# Designing a minibinder against a Sphingobium DUF86 protein

How can a small helical protein hold on to a surface that is partly oily and partly charged? The target here, a DUF86 domain-containing protein from Sphingobium, offers helices and loops in which methionine, isoleucine and proline lie among acidic and basic side chains. Covering nonpolar groups releases ordered water, but covering a charge is costly unless a partner replaces the water it loses.

Target sequence: MSEWDRDRDLLELIIELIGHVQRRVPKLTAADFLVDKDEIDLTAFRLLHIGEATNKLSPEFKARYPAMPWADIYRMRNIISHDYFGLDPHIVWQTAMHGMEELLVICRAELNSLN

Starting binder, 77 residues: SKKPKTPEEKEVDAAILKMWLNPIDTDLLILELAIEELEENGELSEKTEKKAIQAAKDLGEDLEGFKEAIEIIEASS

All structures and changes in binding described here are computed predictions, not measurements.

The binder's first helix lies along the site. Its V12, A15, I16, M19 and W20 meet a largely nonpolar patch that includes target Y65, A67, M68, P69, V105 and I106. Its second helix adds salt bridges to target R75 and D83 and touches target P66 and A67. Each variant is made from the best design so far, called the reference, and compared with it. Swaps always name binder residues.

## 1. K47N

Predicted binding is essentially unchanged by K47N. The lysine, on the second helix, forms a salt bridge with target D83, while the shorter, neutral asparagine finds no lasting partner. The bridge seems to be worth little, perhaps because water solvates both charges well. The starting design remains the reference.

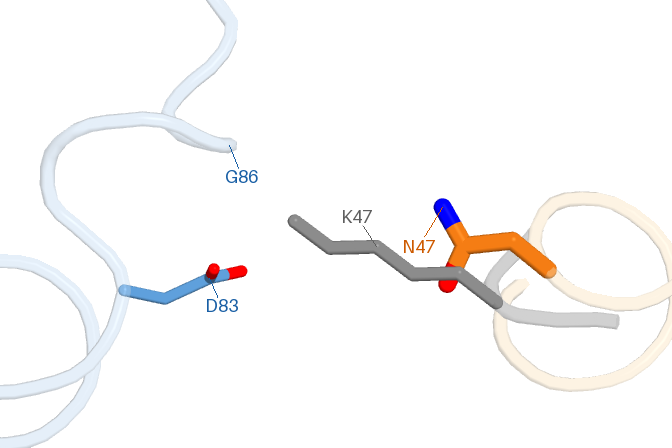
K47N near target D83 and G86, with the old side chain in gray, the new one in orange and target residues in blue. In every panel, a dashed line is a polar contact in that particular model; the text goes by what most predictions agree on, which may be fewer bonds.

## 2. K47N and I72F

Pairing K47N with I72F leaves the modelled interface about as good as before. The bridge to target D83 again disappears. On the second helix, I72 rests against target P66 and A67, but phenylalanine keeps only P66, and binder I73 loses A67 too. New contacts from binder L29 and L33 to target Q94 and H90, respectively, may compensate. Neither swap is kept.

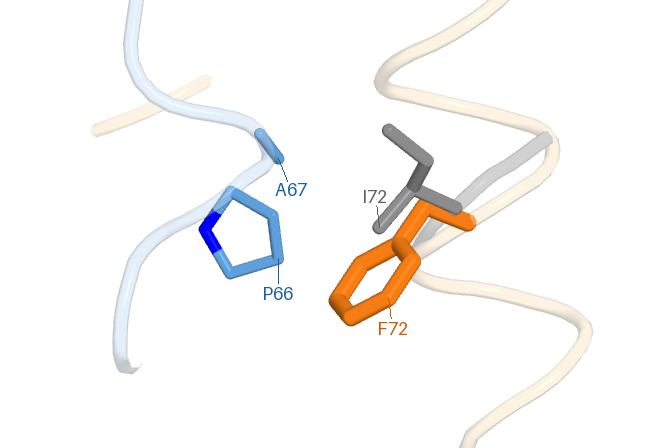
I72F beside target P66 and A67.

## 3. E9Q and P23F

With E9Q and P23F together, predicted binding is much stronger. Both are on the first helix. Position 9 has no consistent contact with the target as either residue. At position 23, proline reaches only target D72, whereas phenylalanine spreads across P69, D72, I73 and M76. Binder N22 also gains a hydrogen bond to target E102, and L33 meets target H90, although binder M19 and T26 lose target L103 and M76, respectively.

Burial of nonpolar surface by the ring is the likeliest explanation, but the swaps arrive together, so a contribution from Q9 cannot be excluded. Both enter the new reference.

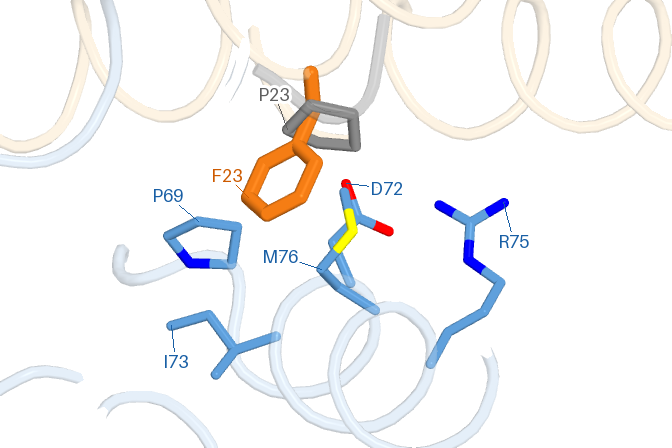
P23F among target P69, D72, I73, R75 and M76.

## 4. I72F

On its own, I72F makes no appreciable difference to predicted binding. The ring touches target P66 and A67, as isoleucine does, while binder A69 and I73 lose their hold on A67. The extra bulk appears to displace neighbouring contacts without reaching anything new, and I72 stays.

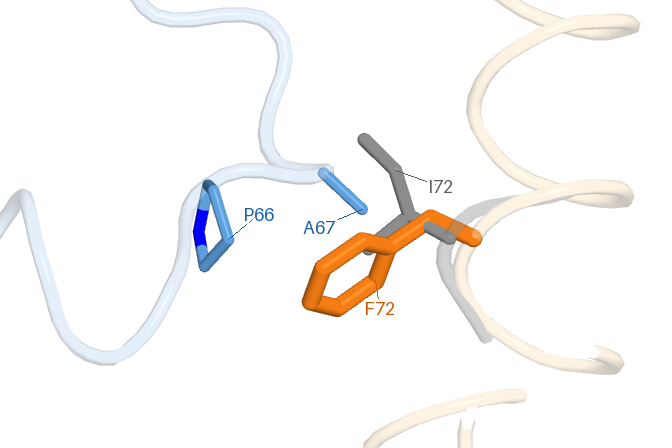
I72F next to target P66 and A67.

## 5. E11K

The modelled interface holds level under E11K. Glutamate, early in the first helix, leans on target V105, which lysine only grazes. Elsewhere, the salt bridge from binder D58 to target R75 is lost. Tolerance of a charge reversal suggests that charge matters little at position 11. The reference is unchanged.

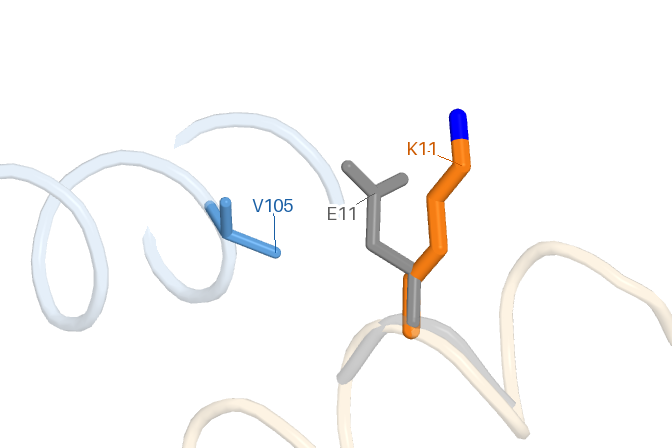
E11K alongside target V105.

## 6. N22H

N22H is predicted neither to boost nor to diminish binding. Asparagine, in the first helix, hydrogen-bonds to target E102 and the backbone of H98. Histidine gives up those bonds and settles against target Q94 and T95. Binder M19 regains target L103, and the D58 bridge to target R75 drops out. Packing may be substituting for hydrogen bonding here. N22 is retained.

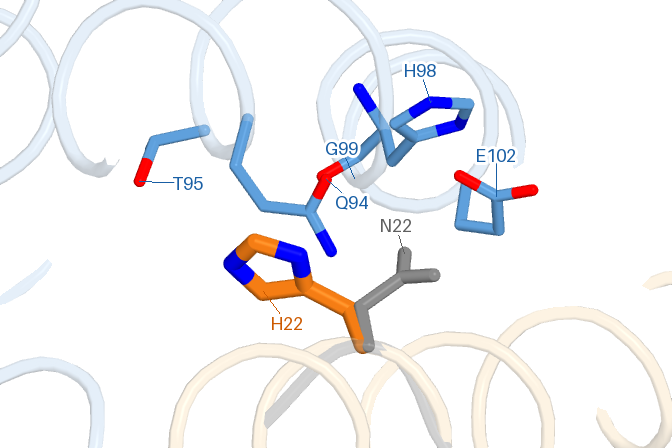
N22H with target Q94, T95, H98, G99 and E102.

## 7. F23E

Predicted binding is far weaker with F23E. Phenylalanine covers target P69, D72, I73 and M76, but the glutamate variant cannot be placed reliably on the target, so its contacts are unknown. In the old orientation, a carboxylate would face nonpolar side chains and the like charge of target D72. That would plausibly cost more than simply losing the ring. The swap is discarded.

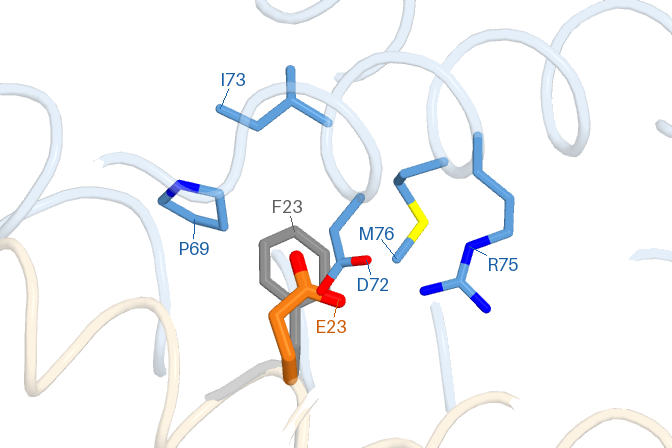
F23E, laid onto the earlier design's pose, near target P69, D72, I73, R75 and M76.

## 8. F23H and D62N

The combination of F23H and D62N is predicted to diminish binding. Histidine still meets target P69 and D72 but loses I73 and M76. On the second helix, asparagine removes a negative charge close to target D72 and only brushes that residue and R75. The bridge from binder D58 to target R75 also goes.

A smaller, more polar ring probably suits the patch less well, consistent with the outcome for glutamate, though D62N may share responsibility. Neither swap is carried forward.

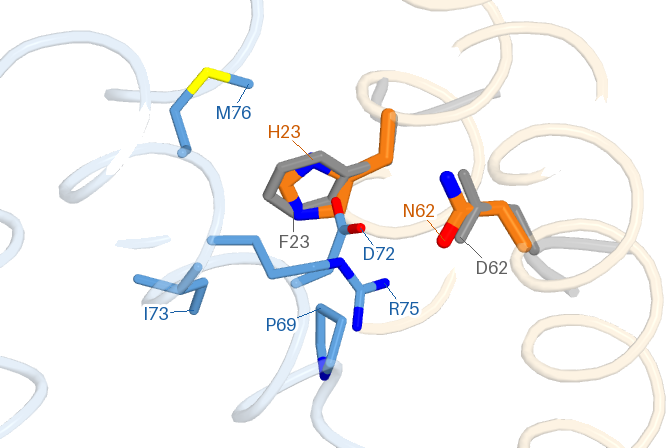
F23H and D62N with target P69, D72, I73, R75 and M76.

## 9. M19I and L33S

M19I with L33S gives about the same predicted binding as the reference. Both lie in the first helix. Isoleucine preserves methionine's contacts with target M68, P69 and E102 but misses I73. Serine gives up leucine's contact with target H90 and just skims D88, and binder N22 loses its hydrogen bond to target E102. The contacts do not explain why these losses cost so little. M19 and L33 remain.

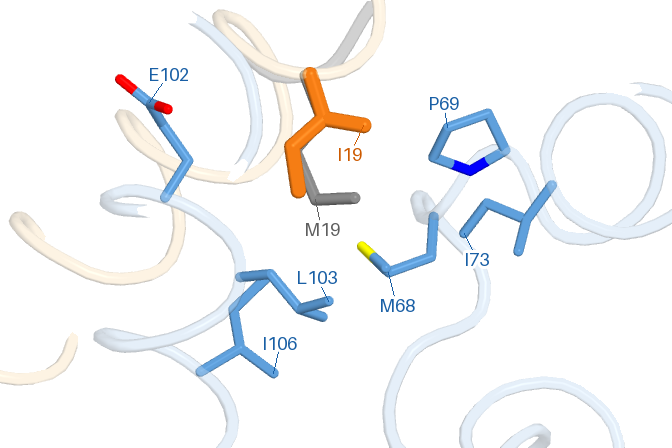
M19I among target M68, P69, I73, E102, L103 and I106.

## 10. T26L

The modelled interface improves with T26L. In the reference, this threonine, a helical turn beyond F23, touches target I91. Leucine keeps that contact and extends to Q94. Its longer, nonpolar side chain probably covers this surface better, and leucine also favors helices more than threonine does. The gain comes despite losing the bridge from binder D58 to target R75. This variant becomes the reference.

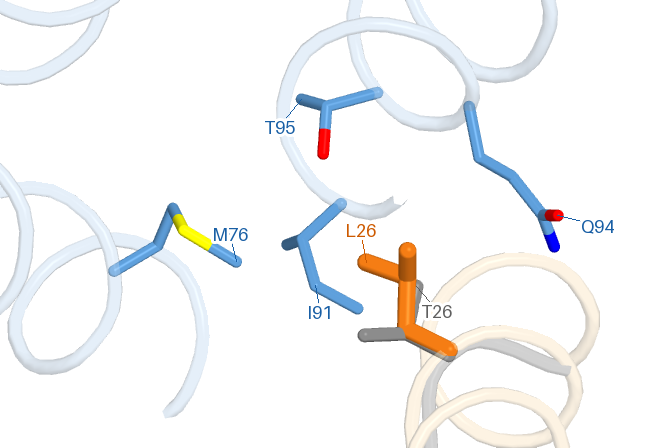
T26L near target M76, I91, Q94 and T95.

## 11. K47N

In this background, K47N leaves predicted binding where it is. The lysine now makes only glancing contact with target F85 and G86, and asparagine makes none that persists. There seems to be little to lose, and the swap is not adopted.

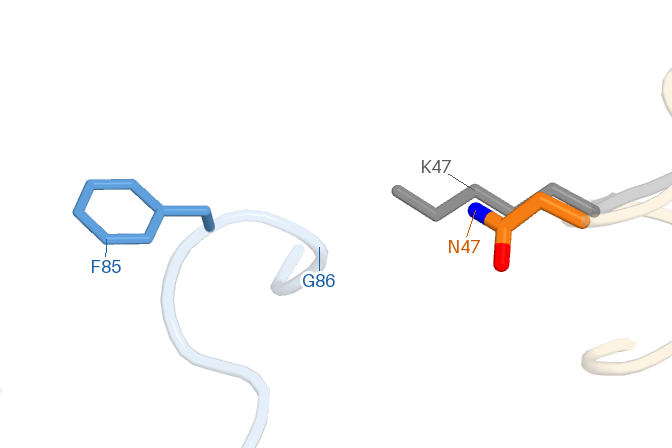
K47N close to target F85 and G86.

## 12. W20Y and L29Y

The modelled interface deteriorates when W20Y and L29Y are combined in the first helix. Y20 keeps tryptophan's hydrogen bond to the backbone of target A67, adds another to that of M68, and still lies against M68 and P69. Y29 retains target H90 but loses leucine's contacts with I91 and Q94. Binder K51 also loses a hydrogen bond to the backbone of target G86.

Salt bridges from binder D58 and D62 to target R75, and contact between F23 and target M76, do not make up the difference. Poorer packing at position 29 is a plausible cause, but so is losing tryptophan's broad ring. Both swaps are dropped.

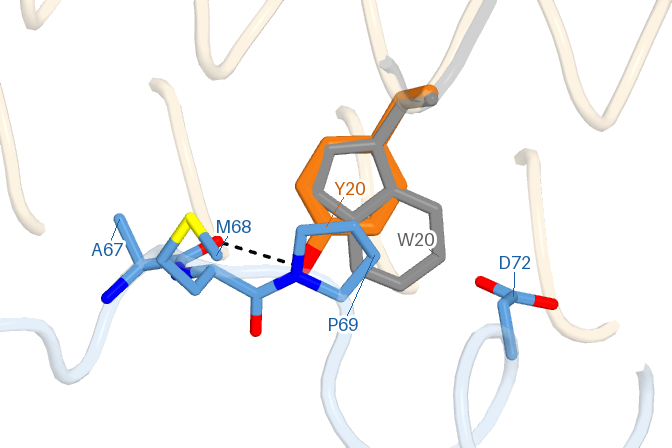
W20Y beside target A67, M68, P69 and D72.

## 13. D27Q and E43S

Together, D27Q and E43S have no notable effect on predicted binding. Neither position 27, in the first helix, nor position 43, in a loop, engages the target consistently before or after. These charges presumably face solvent. The reference stands.

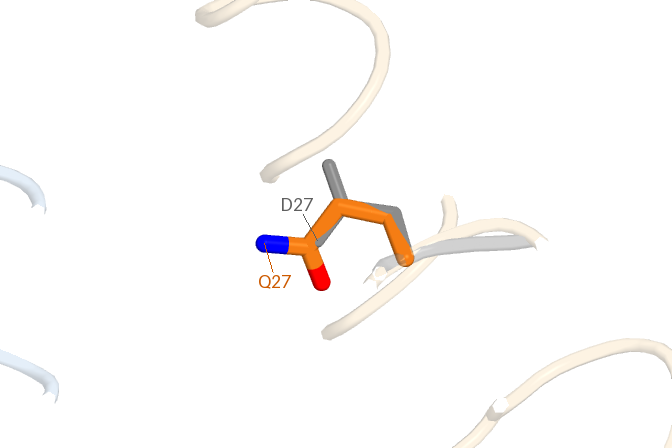
D27Q, with no target residue close enough to be drawn.

## 14. D27Q and K47N

Predicted binding stays level when D27Q is paired with K47N. Q27 comes into faint contact with target D72, while N47 loses lysine's light touch on target F85 and G86. Binder D58 and D62 form salt bridges to target R75 with no net benefit, again suggesting that these bridges contribute little. Neither swap is kept.

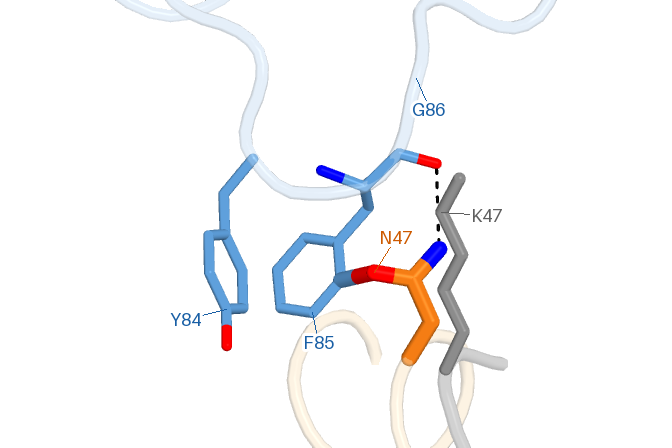
K47N near target Y84, F85 and G86.

## 15. V12F

V12F is predicted to diminish binding sharply. Valine, in the first helix, sits against target Y65. With phenylalanine there is no trustworthy model of the complex from which to read contacts. The likely problem is crowding: a ring may not fit where valine does, forcing the helix off the surface. V12 stays.

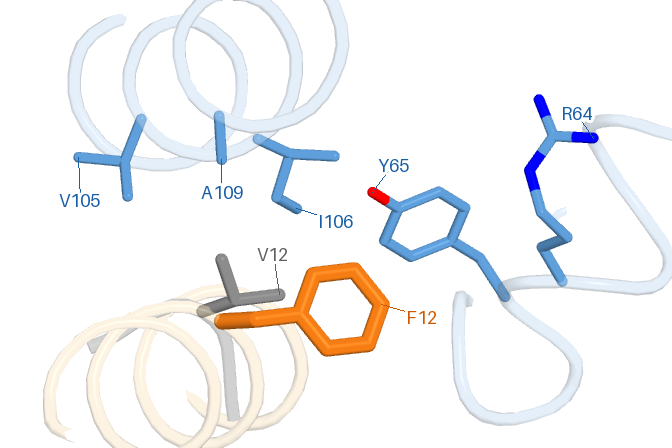
V12F, laid onto the earlier design's pose, with target R64, Y65, V105, I106 and A109.

## 16. I72F

With L26 now present, I72F yields comparable predicted binding. Phenylalanine preserves the contacts with target P66 and A67, while binder A69 and I73 lose A67 and binder I16 loses target I106. The ring seems to be accommodated at its neighbours' expense, and it is not retained.

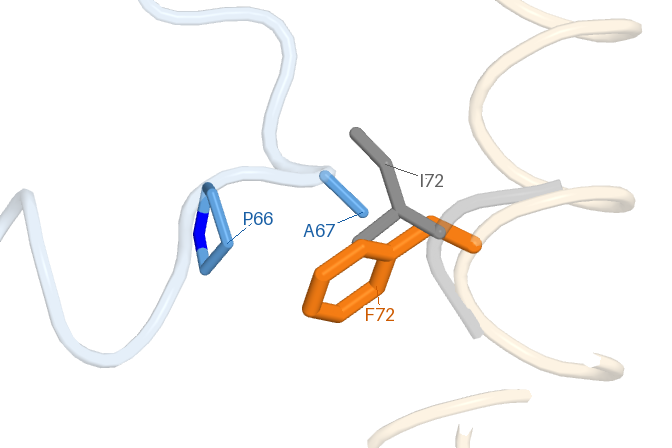
I72F against target P66 and A67.

## 17. K47N and I72F

The modelled interface is neither better nor worse with K47N and I72F together. N47 lacks lysine's marginal contact with target F85 and G86. F72 meets target P66 and A67 as isoleucine does, and binder I16, A69 and I73 lose the same contacts as with I72F alone. The two swaps show no sign of cooperating, and the reference is unchanged.

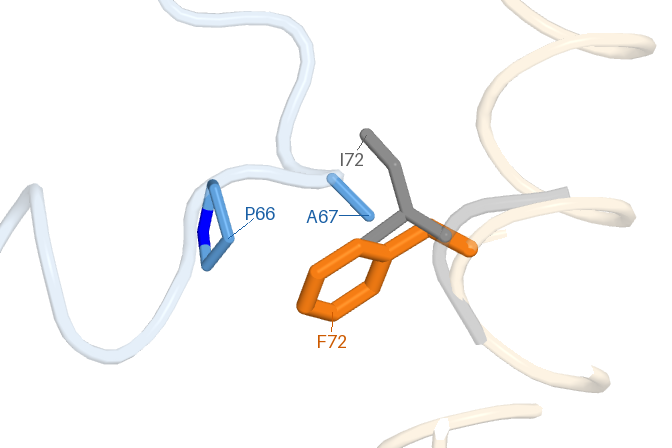
I72F by target P66 and A67.

## What this target wants from a binder

The best design is variant 10, which carries E9Q, P23F and T26L. Its interface is modelled with confidence, and its predicted binding is much stronger than that of the starting design.

Final sequence: SKKPKTPEQKEVDAAILKMWLNFIDLDLLILELAIEELEENGELSEKTEKKAIQAAKDLGEDLEGFKEAIEIIEASS

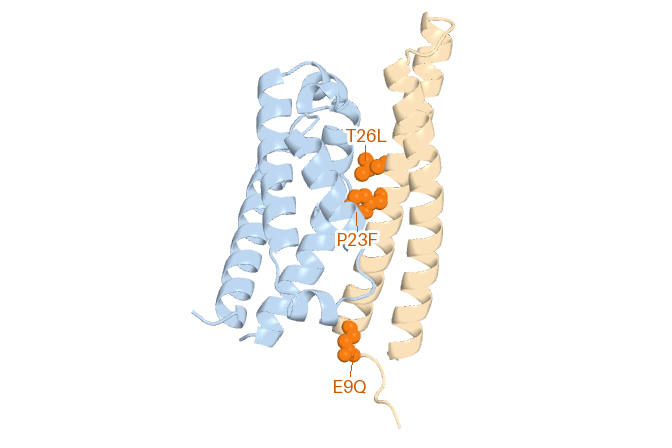
The whole final complex, with the target in pale blue, the binder in pale orange and the side chains that differ from the start as orange spheres.

The predictions favor a nonpolar stripe along the binder's first helix. Position 23 does best with phenylalanine over target P69, D72 and I73, and position 26 prefers leucine to threonine against target I91 and Q94. Position 12 suits a compact residue such as valine beside target Y65. W20, hydrogen-bonded to the backbone of target A67, and L29, against target H90, I91 and Q94, are worth keeping, although they are only tested together. Binder A15 and I16 continue the stripe but are untested, and position 19 accepts isoleucine, at least alongside L33S.

The predictions warn against a negative charge at position 23, probably a polar ring there too, a bulky aromatic at 12, and tyrosines at both 20 and 29. They are largely indifferent to the swaps tried at binder positions 11, 22, 27, 43, 47 and 72, and to salt bridges with target R75 and D83. What they reward most appears to be nonpolar side chains sized to the space available.